The target is the Mut7-C RNAse domain-containing protein from Methanomassiliicoccales, perhaps shown here as a single domain. Its sequence is: MRSAPRFLADEMLGSLARWLRMMGYDTAYARDVTDAEVLRRARAEGRTVLTRDHQLAKRAGEQGLLVESDDLEDQLIQVSTTLGLSFEESYTRCTICNGELRNATLEEGARAPPRVRESQERLYVCQECGQLYWRGSHWSRIVERLERMLELRCGSSPR

The binder is an 88-residue minibinder, and it starts as: QDLLDFLDDEDEDLSLSEQFQEIFERFYEIEMAQLEEGSDDDRFDSREYRRLRRQARALYQRLAENGSLTPEEMELFRQLRNILRSLR

Backbone model:
Amino acid sequence: MRSAPRFLADEMLGSLARWLRMMGYDTAYARDVTDAEVLRRARAEGRTVLTRDHQLAKRAGEQGLLVESDDLEDQLIQVSTTLGLSFEESYTRCTICNGELRNATLEEGARAPPRVRESQERLYVCQECGQLYWRGSHWSRIVERLERMLELRCGSSPR
Amino acid sequence: QDLLDFLDDEDEDLSLSEQFQEIFERFYEIEMAQLEEGSDDDRFDSREYRRLRRQARALYQRLAENGSLTPEEMELFRQLRNILRSLR
Repeated sequence: MRSAPRFLADEMLGSLARWLRMMGYDTAYARDVTDAEVLRRARAEGRTVLTRDHQLAKRAGEQGLLVESDDLEDQLIQVSTTLGLSFEESYTRCTICNGELRNATLEEGARAPPRVRESQERLYVCQECGQLYWRGSHWSRIVERLERMLELRCGSSPR
Repeated sequence: QDLLDFLDDEDEDLSLSEQFQEIFERFYEIEMAQLEEGSDDDRFDSREYRRLRRQARALYQRLAENGSLTPEEMELFRQLRNILRSLR
């Protein structure tokens, strides 16, 4: 149907931005900038503005989404439900800098601790900042939490 | 304790590349733990993040002062700049 939505999260929504990146959505994060700069960037880059500021959301019009809760899980449920978002592990972006991930080369993977190299079939690297990622126990628990939150969006049984 | 001691027990002279990767490994661990635990540290303002940011900035400054960087060091310099901008 359409290209996936792209986001610009305002200063108050840093954790939401990180989770949207985890879900695979291109999410810019605005800090120490004016509302006018947020709106200009959102228009120029085709981004949905995520904000808890009623006036900013109103000024953004159809490009704005007012995030109504201060609770991260509720925020993610709202945004995901409103925009029909999904999660695929293969599309995860760098949570730190928003860059795309790719498979690390053998040379790049050698930089990981020996325990990780020996236990992980695949290492990933952010193409922009060089951060290494791997799908260990932390990753598994994060994915389970995310999938649980998305199930709550659909009215599934709570856990 | 043993996992942290394991990392500390690898007593190596660290090149600039190795210092870079150690910093990024710590960012991974902290970022994943914060995502796993939830909203209490939902900004990039934790004490550990600020310490790591200072370390990354110090390495960046040393590379900037070096005057002569190999192509690999230039790439690390670019990567440090990018992540420091993201962590503001």

How does the starting design sit? Helix 3 of the binder does most of the touching. Its F24, Y28, M32 and L35 lie against the target's G130, Q131, Y133, W134, H138, W19, T95 and I142, while its acids E31 and E36 pair with the target's R18 and R141. In the loop that follows, binder D45 pairs with target R31. Helix 5 adds N82, hydrogen-bonded to the backbone of target E128, and I83, S86 and L87 near target I96 and C97. Every structure and every change in binding here is computed, not measured. Each step starts from the parent sequence, the best design so far.

Problem: E36D: keep or toss, binding-wise?

Solution: Toss; binding is predicted to worsen, so E36 stays. In helix 3, E36 pairs with target R141, hydrogen-bonds to H138 and lies against I142. For D36, the model settles on no reliable placement. The shorter acid probably reaches these partners less well.

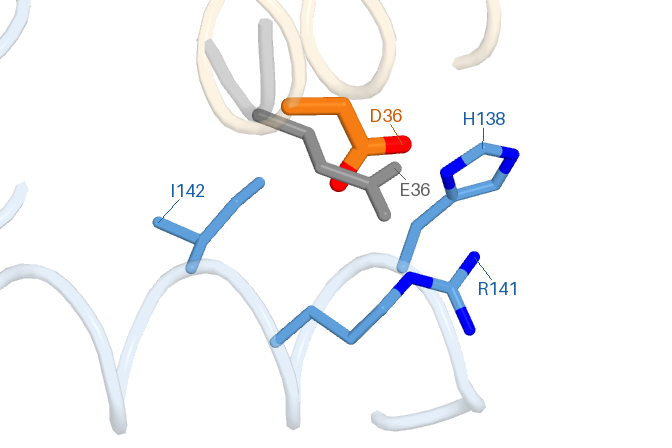
E36D laid onto the parent's pose, with the old side chain gray, the new one orange and target residues H138, R141 and I142 blue. In every panel, a dashed line is a polar contact in that particular model; the text counts only contacts that most of the models share.

Problem: Were the binder to carry F20L/D45E, how would it fare against the target relative to the parent sequence?

Solution: Likely on par, by prediction, and the parent sequence stays. F20, in helix 3, has no lasting target contact as phenylalanine or as leucine. In the loop, D45 forms a salt bridge with target R31, and E45 keeps only a marginal contact there. The charge is unchanged, which may be why little is lost.

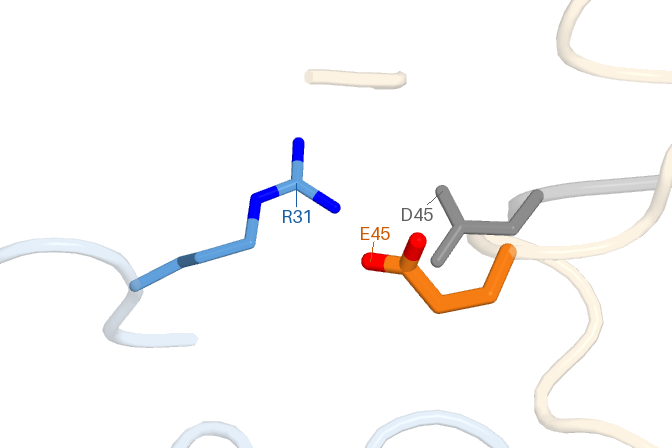
D45E beside target residue R31.

Problem: Does N82D leave binding unchanged?

Solution: No, predicted binding goes down, and N82 is kept. This helix 5 side chain hydrogen-bonds to the backbone of target E128, and the model cannot place D82 with confidence. The substitution brings a negative charge close to an acidic residue, a likely source of repulsion.

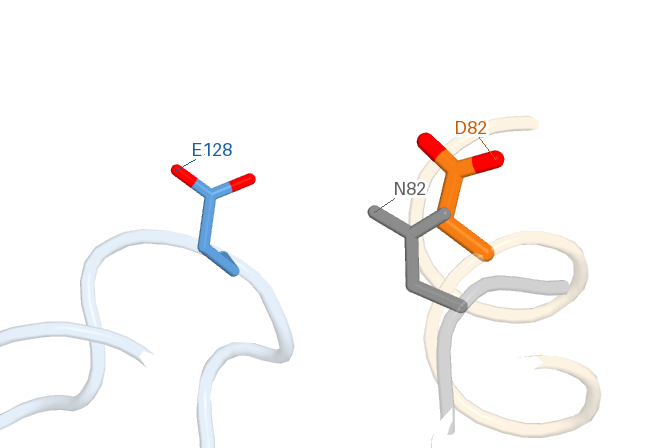
N82D laid onto the parent's pose, near target residue E128.

Problem: Is binding to the target worse or better with Y60W?

Solution: Better, by prediction, so W60 joins the parent sequence. The contacts don't explain why: in helix 4, neither Y60 nor W60 holds a steady target contact. Elsewhere, the backbone of binder R88 gains a hydrogen bond to target R31, while binder R53 now sits close to that same arginine, like charge facing like.

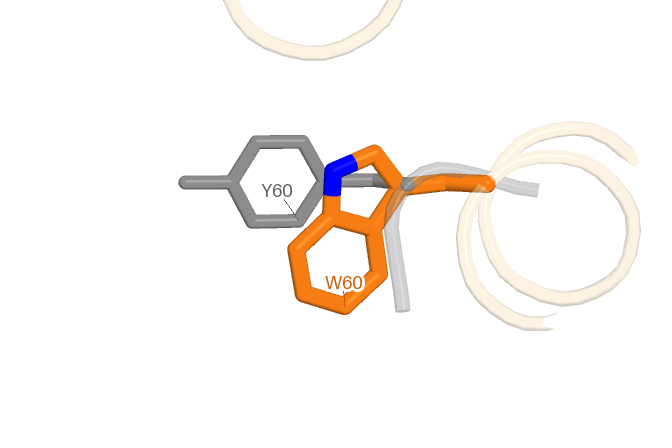
Y60W, with no target residue close enough to be drawn.

Problem: Could you describe how the Q21I/E25Q variant fares against the target compared with the parent sequence?

Solution: It is expected to fare worse, and both substitutions are dropped. In helix 3, Q21 rests on target R111, while E25 touches P113 and forms a salt bridge with R115. Neither new side chain gets a dependable position. Q25 has no charge to offer R115, a plausible part of the loss, though the two changes cannot be separated.

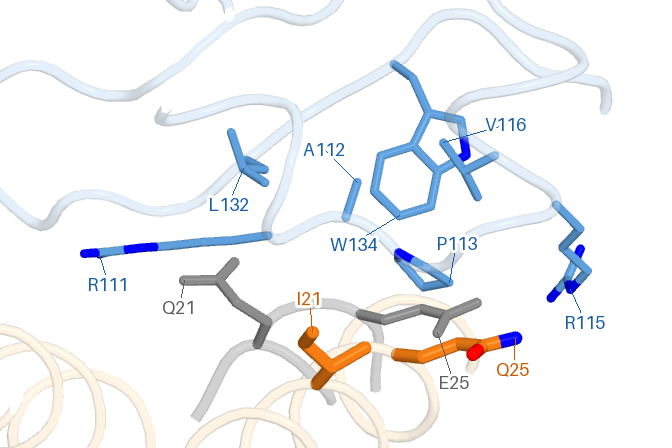
Q21I and E25Q among target residues R111, A112, P113, R115, V116, L132 and W134.

Problem: Does the F27M variant gain or lose affinity for the target compared with the parent sequence?

Solution: It loses affinity, according to the prediction, and F27 remains. This helix 3 residue makes only light contact with target I96 and Q131, and M27 has no trustworthy pose. So slight a contact does not account for the result; the missing aromatic ring may matter in some way the contacts do not show.

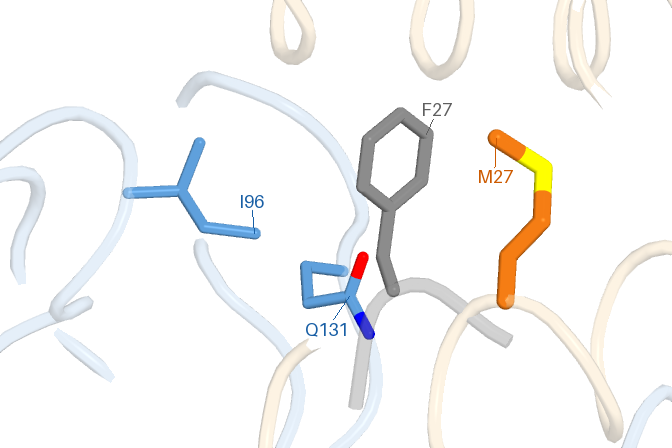
F27M near target residues I96 and Q131.

Problem: L35W/Q79M: keep or toss, binding-wise?

Solution: Toss; binding is predicted to worsen by a large margin. L35, in helix 3, nestles against target R18, W19, T95 and I142, while Q79, in helix 5, touches C129 and G130. The model loses confidence in both replacements. Tryptophan may simply be too bulky for leucine's place, but the paired change leaves the blame unassigned.

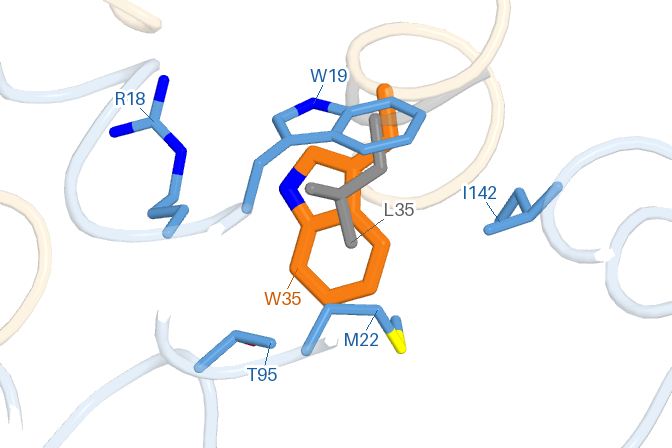
L35W among target residues R18, W19, M22, T95 and I142.

Problem: Were the binder to carry E31D/N82E, how would it fare against the target relative to the parent sequence?

Solution: Likely worse, as modelled, so E31 and N82 both stay. E31, in helix 3, pairs with target R18, hydrogen-bonds to T95 and touches I96. N82 still holds the backbone of E128 from helix 5. Neither contact can be relied on in the variant. As with N82D, E82 places negative charge near E128, which may contribute.

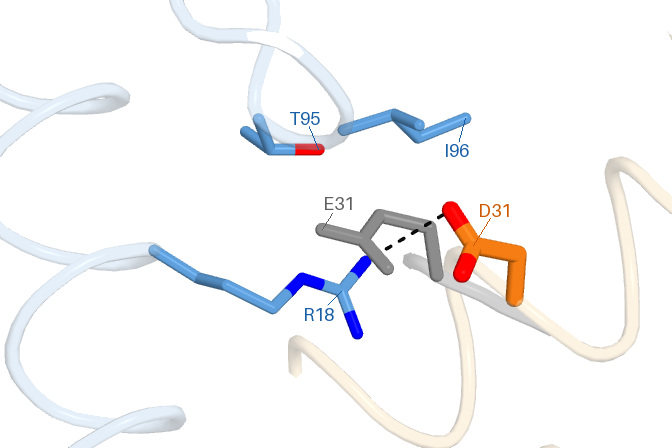
E31D near target residues R18, T95 and I96.

Problem: E36D returns, now on a parent sequence carrying W60. Does it leave binding unchanged?

Solution: No, predicted binding goes down, this time by a lot. E36 still pairs with target R141, hydrogen-bonds to H138 and lies against I142, and D36 again lacks a believable pose. The same inference holds: the acid is right in charge but probably short in reach.

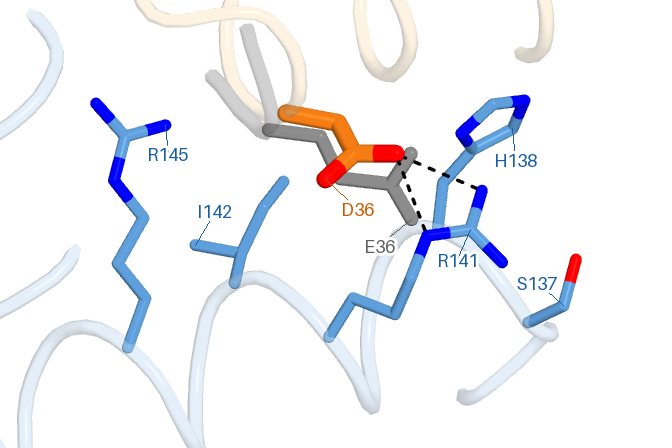
E36D on the W60-bearing parent, with target residues S137, H138, R141, I142 and R145.

Problem: Is binding to the target worse or better with E25D?

Solution: Worse, by prediction, and E25 is retained. It touches target P113 and pairs with R115 from helix 3; D25 gets no firm placement. Here the charge is kept and only length is lost, so reach toward R115 probably matters.

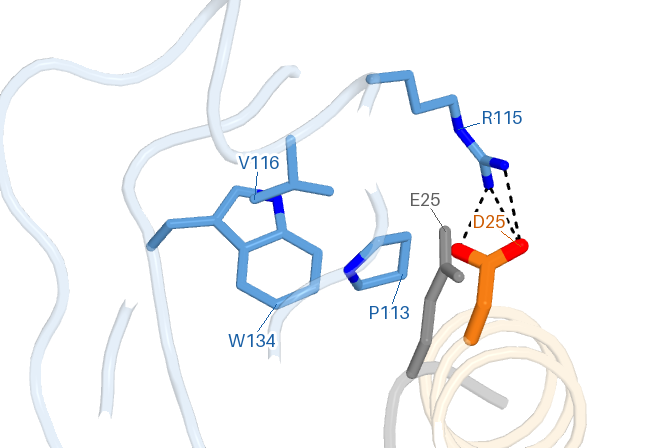
E25D near target residues P113, R115, V116 and W134.

Problem: Could you describe how the R26L/R53M variant fares against the target compared with the parent sequence?

Solution: It is predicted to fare far better, and both substitutions are carried forward. R26, in helix 3, has no steady target contact before or after. In helix 4, R53 sits near target R31, while M53 lies against G130 and Q131. Trading a like-charge approach for an uncharged contact may help. The whole pose shifts too: Q21 gains contacts with target A110, A112 and P113, while F24 gives up G130 and Q131. The gain belongs to the pair.

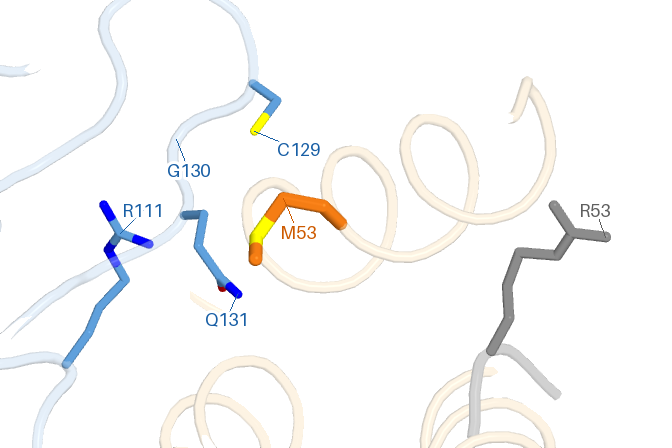
R53M, with the old binder laid onto the new pose, near target residues R111, C129, G130 and Q131.

Problem: Does the R50F/R57Y variant gain or lose affinity for the target compared with the parent sequence?

Solution: It loses affinity, the model suggests, so both arginines stay in helix 4. F50 actually widens its contacts, from target C97 to I96, C97 and C129. R57, though close to target R111, hydrogen-bonds to the backbone of C129 and touches G130; Y57 keeps only R111. The lost polar contact may outweigh the added surface, but the pair is untested apart.

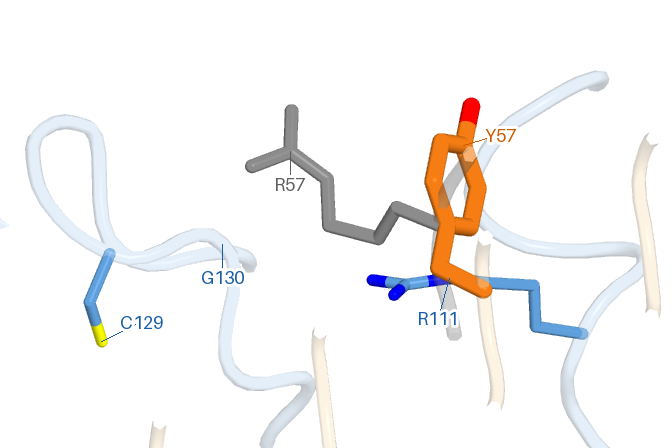
R57Y near target residues R111, C129 and G130.

Problem: M32Q/R43E: keep or toss, binding-wise?

Solution: Toss; binding is predicted to worsen greatly. M32, in helix 3, lies against target Y133 and H138, whereas R43, in the loop, has no steady contact. The variant's pose is not dependable. Polar glutamine probably suits the spot beside Y133 less well than methionine, though R43E came along with it.

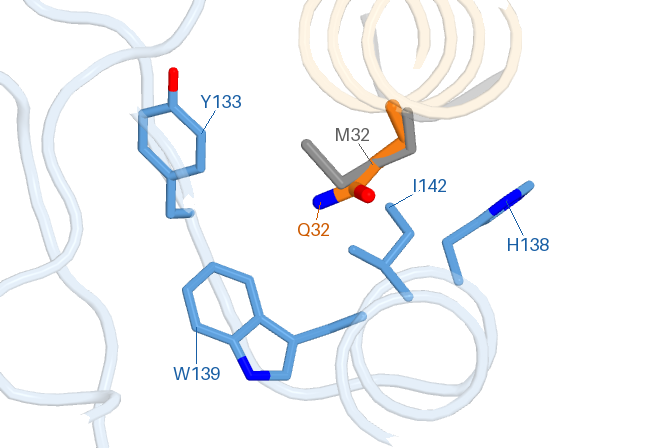
M32Q laid onto the parent's pose, near target residues Y133, H138, W139 and I142.

Problem: Were the binder to carry Y28W/W60R, how would it fare against the target relative to the parent sequence?

Solution: Likely far worse, in the model's estimate. Y28, in helix 3, touches target Y133 and W134 and hydrogen-bonds to the backbone of W134. W60, in helix 4, now rests on A110 and R111. Both contacts lose their reliable footing. R60 would bring positive charge toward R111, one possible cause, but Y28W may be equally to blame.

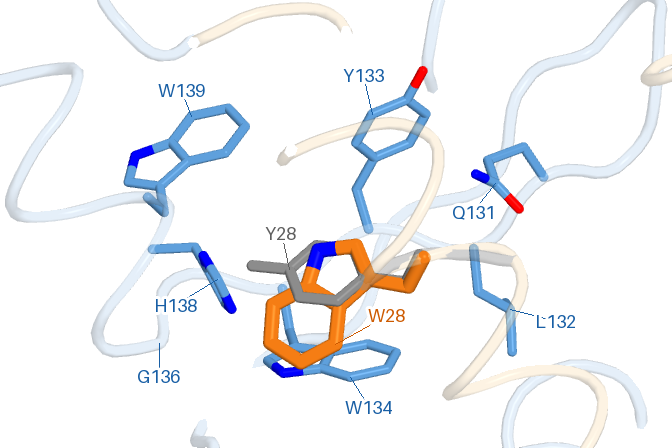
Y28W laid onto the parent's pose, among target residues Q131, L132, Y133, W134, G136, H138 and W139.

Problem: Does R47E leave binding unchanged?

Solution: Yes, roughly unchanged by prediction, and the parent sequence stands. Residue 47, in helix 4, has no steady target contact with either side chain, which fits the result. The one visible loss is a hydrogen bond from the backbone of binder S39 to target S15.

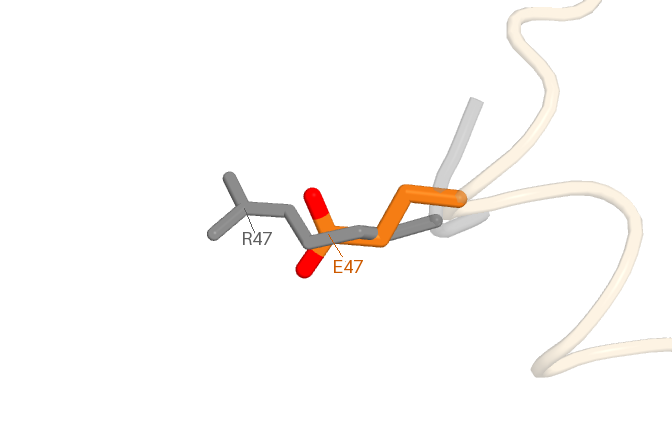
R47E, with no target residue close enough to be drawn.

Problem: Is binding to the target worse or better with E31S/G38D?

Solution: Better, by prediction, and both substitutions enter the parent sequence. S31 gives up hydrogen bonds to target T95, Q131 and Y133, keeping only I96. In the loop, G38's backbone bond to S15 goes, but D38 touches L72 and forms a salt bridge with R145. That new pairing of opposite charges may pay for the losses, though neither change is tested alone.

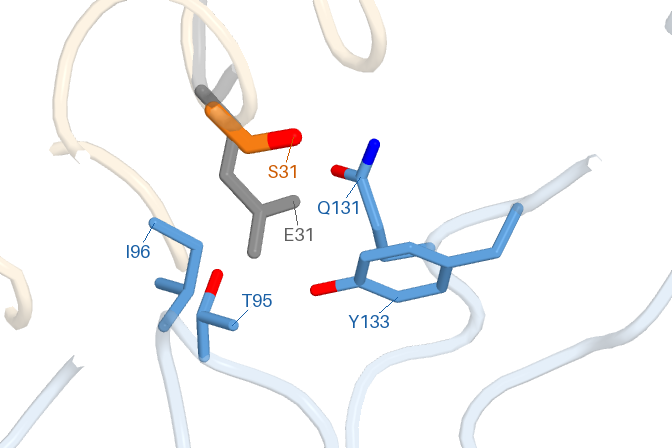
E31S near target residues T95, I96, Q131 and Y133.

Problem: Could you describe how the F24T/F44E variant fares against the target compared with the parent sequence?

Solution: It is expected to fare far worse, and both phenylalanines stay. In helix 3, F24 lies on target R111. T24 still touches R111, adds L132 and even hydrogen-bonds to R111's backbone, so a contact tally would mislead. Losing the large aromatic face may be the cost. F44, in the loop, has no steady contact either way, and M32 loses touch with I142.

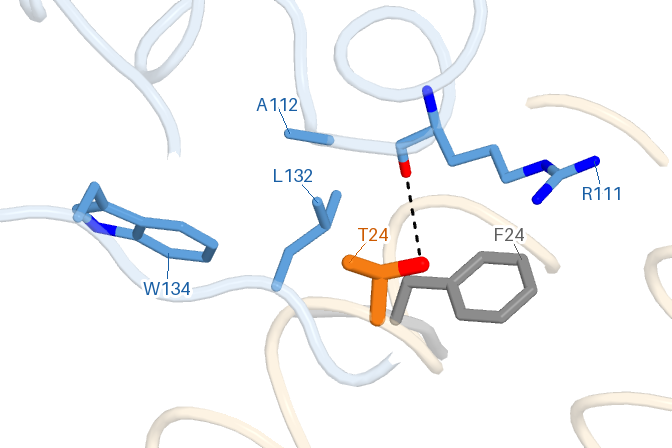
F24T near target residues R111, A112, L132 and W134.

The best design is therefore the one carrying Y60W, R26L/R53M and E31S/G38D, predicted to bind far better than the start: QDLLDFLDDEDEDLSLSEQFQEIFELFYEISMAQLEEDSDDDRFDSREYRRLMRQARALWQRLAENGSLTPEEMELFRQLRNILRSLR

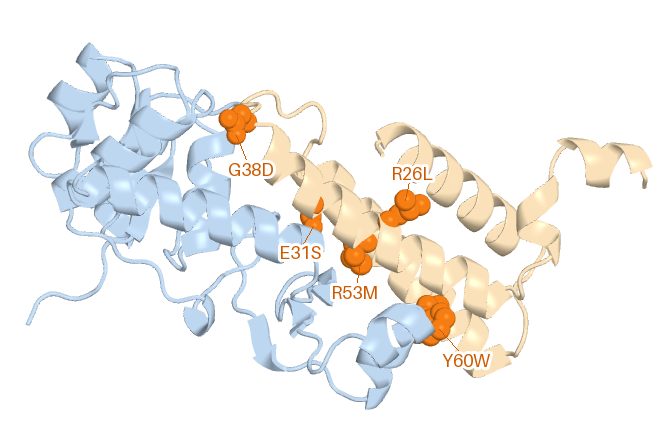
The whole final complex, target pale blue and binder pale orange, with side chains that differ from the start as orange spheres.

What does this target want from a binder? The predictions favor a helix 3 that mixes greasy and acidic side chains. Y28 and M32 cover Y133, with W134 and H138 alongside, and L35 fills the space by W19, T95 and I142. Replacing any of them went badly, though always in company with another change. F24 looks worth keeping on R111, with the same doubt, and F27 resisted methionine on its own.

The target's arginines call for acids of the right length. Glutamate is favored over aspartate at 25 and 36, facing R115 and R141, whereas aspartate serves in the loop at 38, facing R145. Position 31 is less strict: serine is accepted alongside D38. In helix 4, M53 and W60 belong to the favored design, and R50 and R57 are best left together.

What should be avoided? Shortened acids at 25 and 36, probably extra positive charge near R31 and R111, and acids at 82, although N82's contact is absent from the final interface. Whether any of these designs truly binds remains unknown.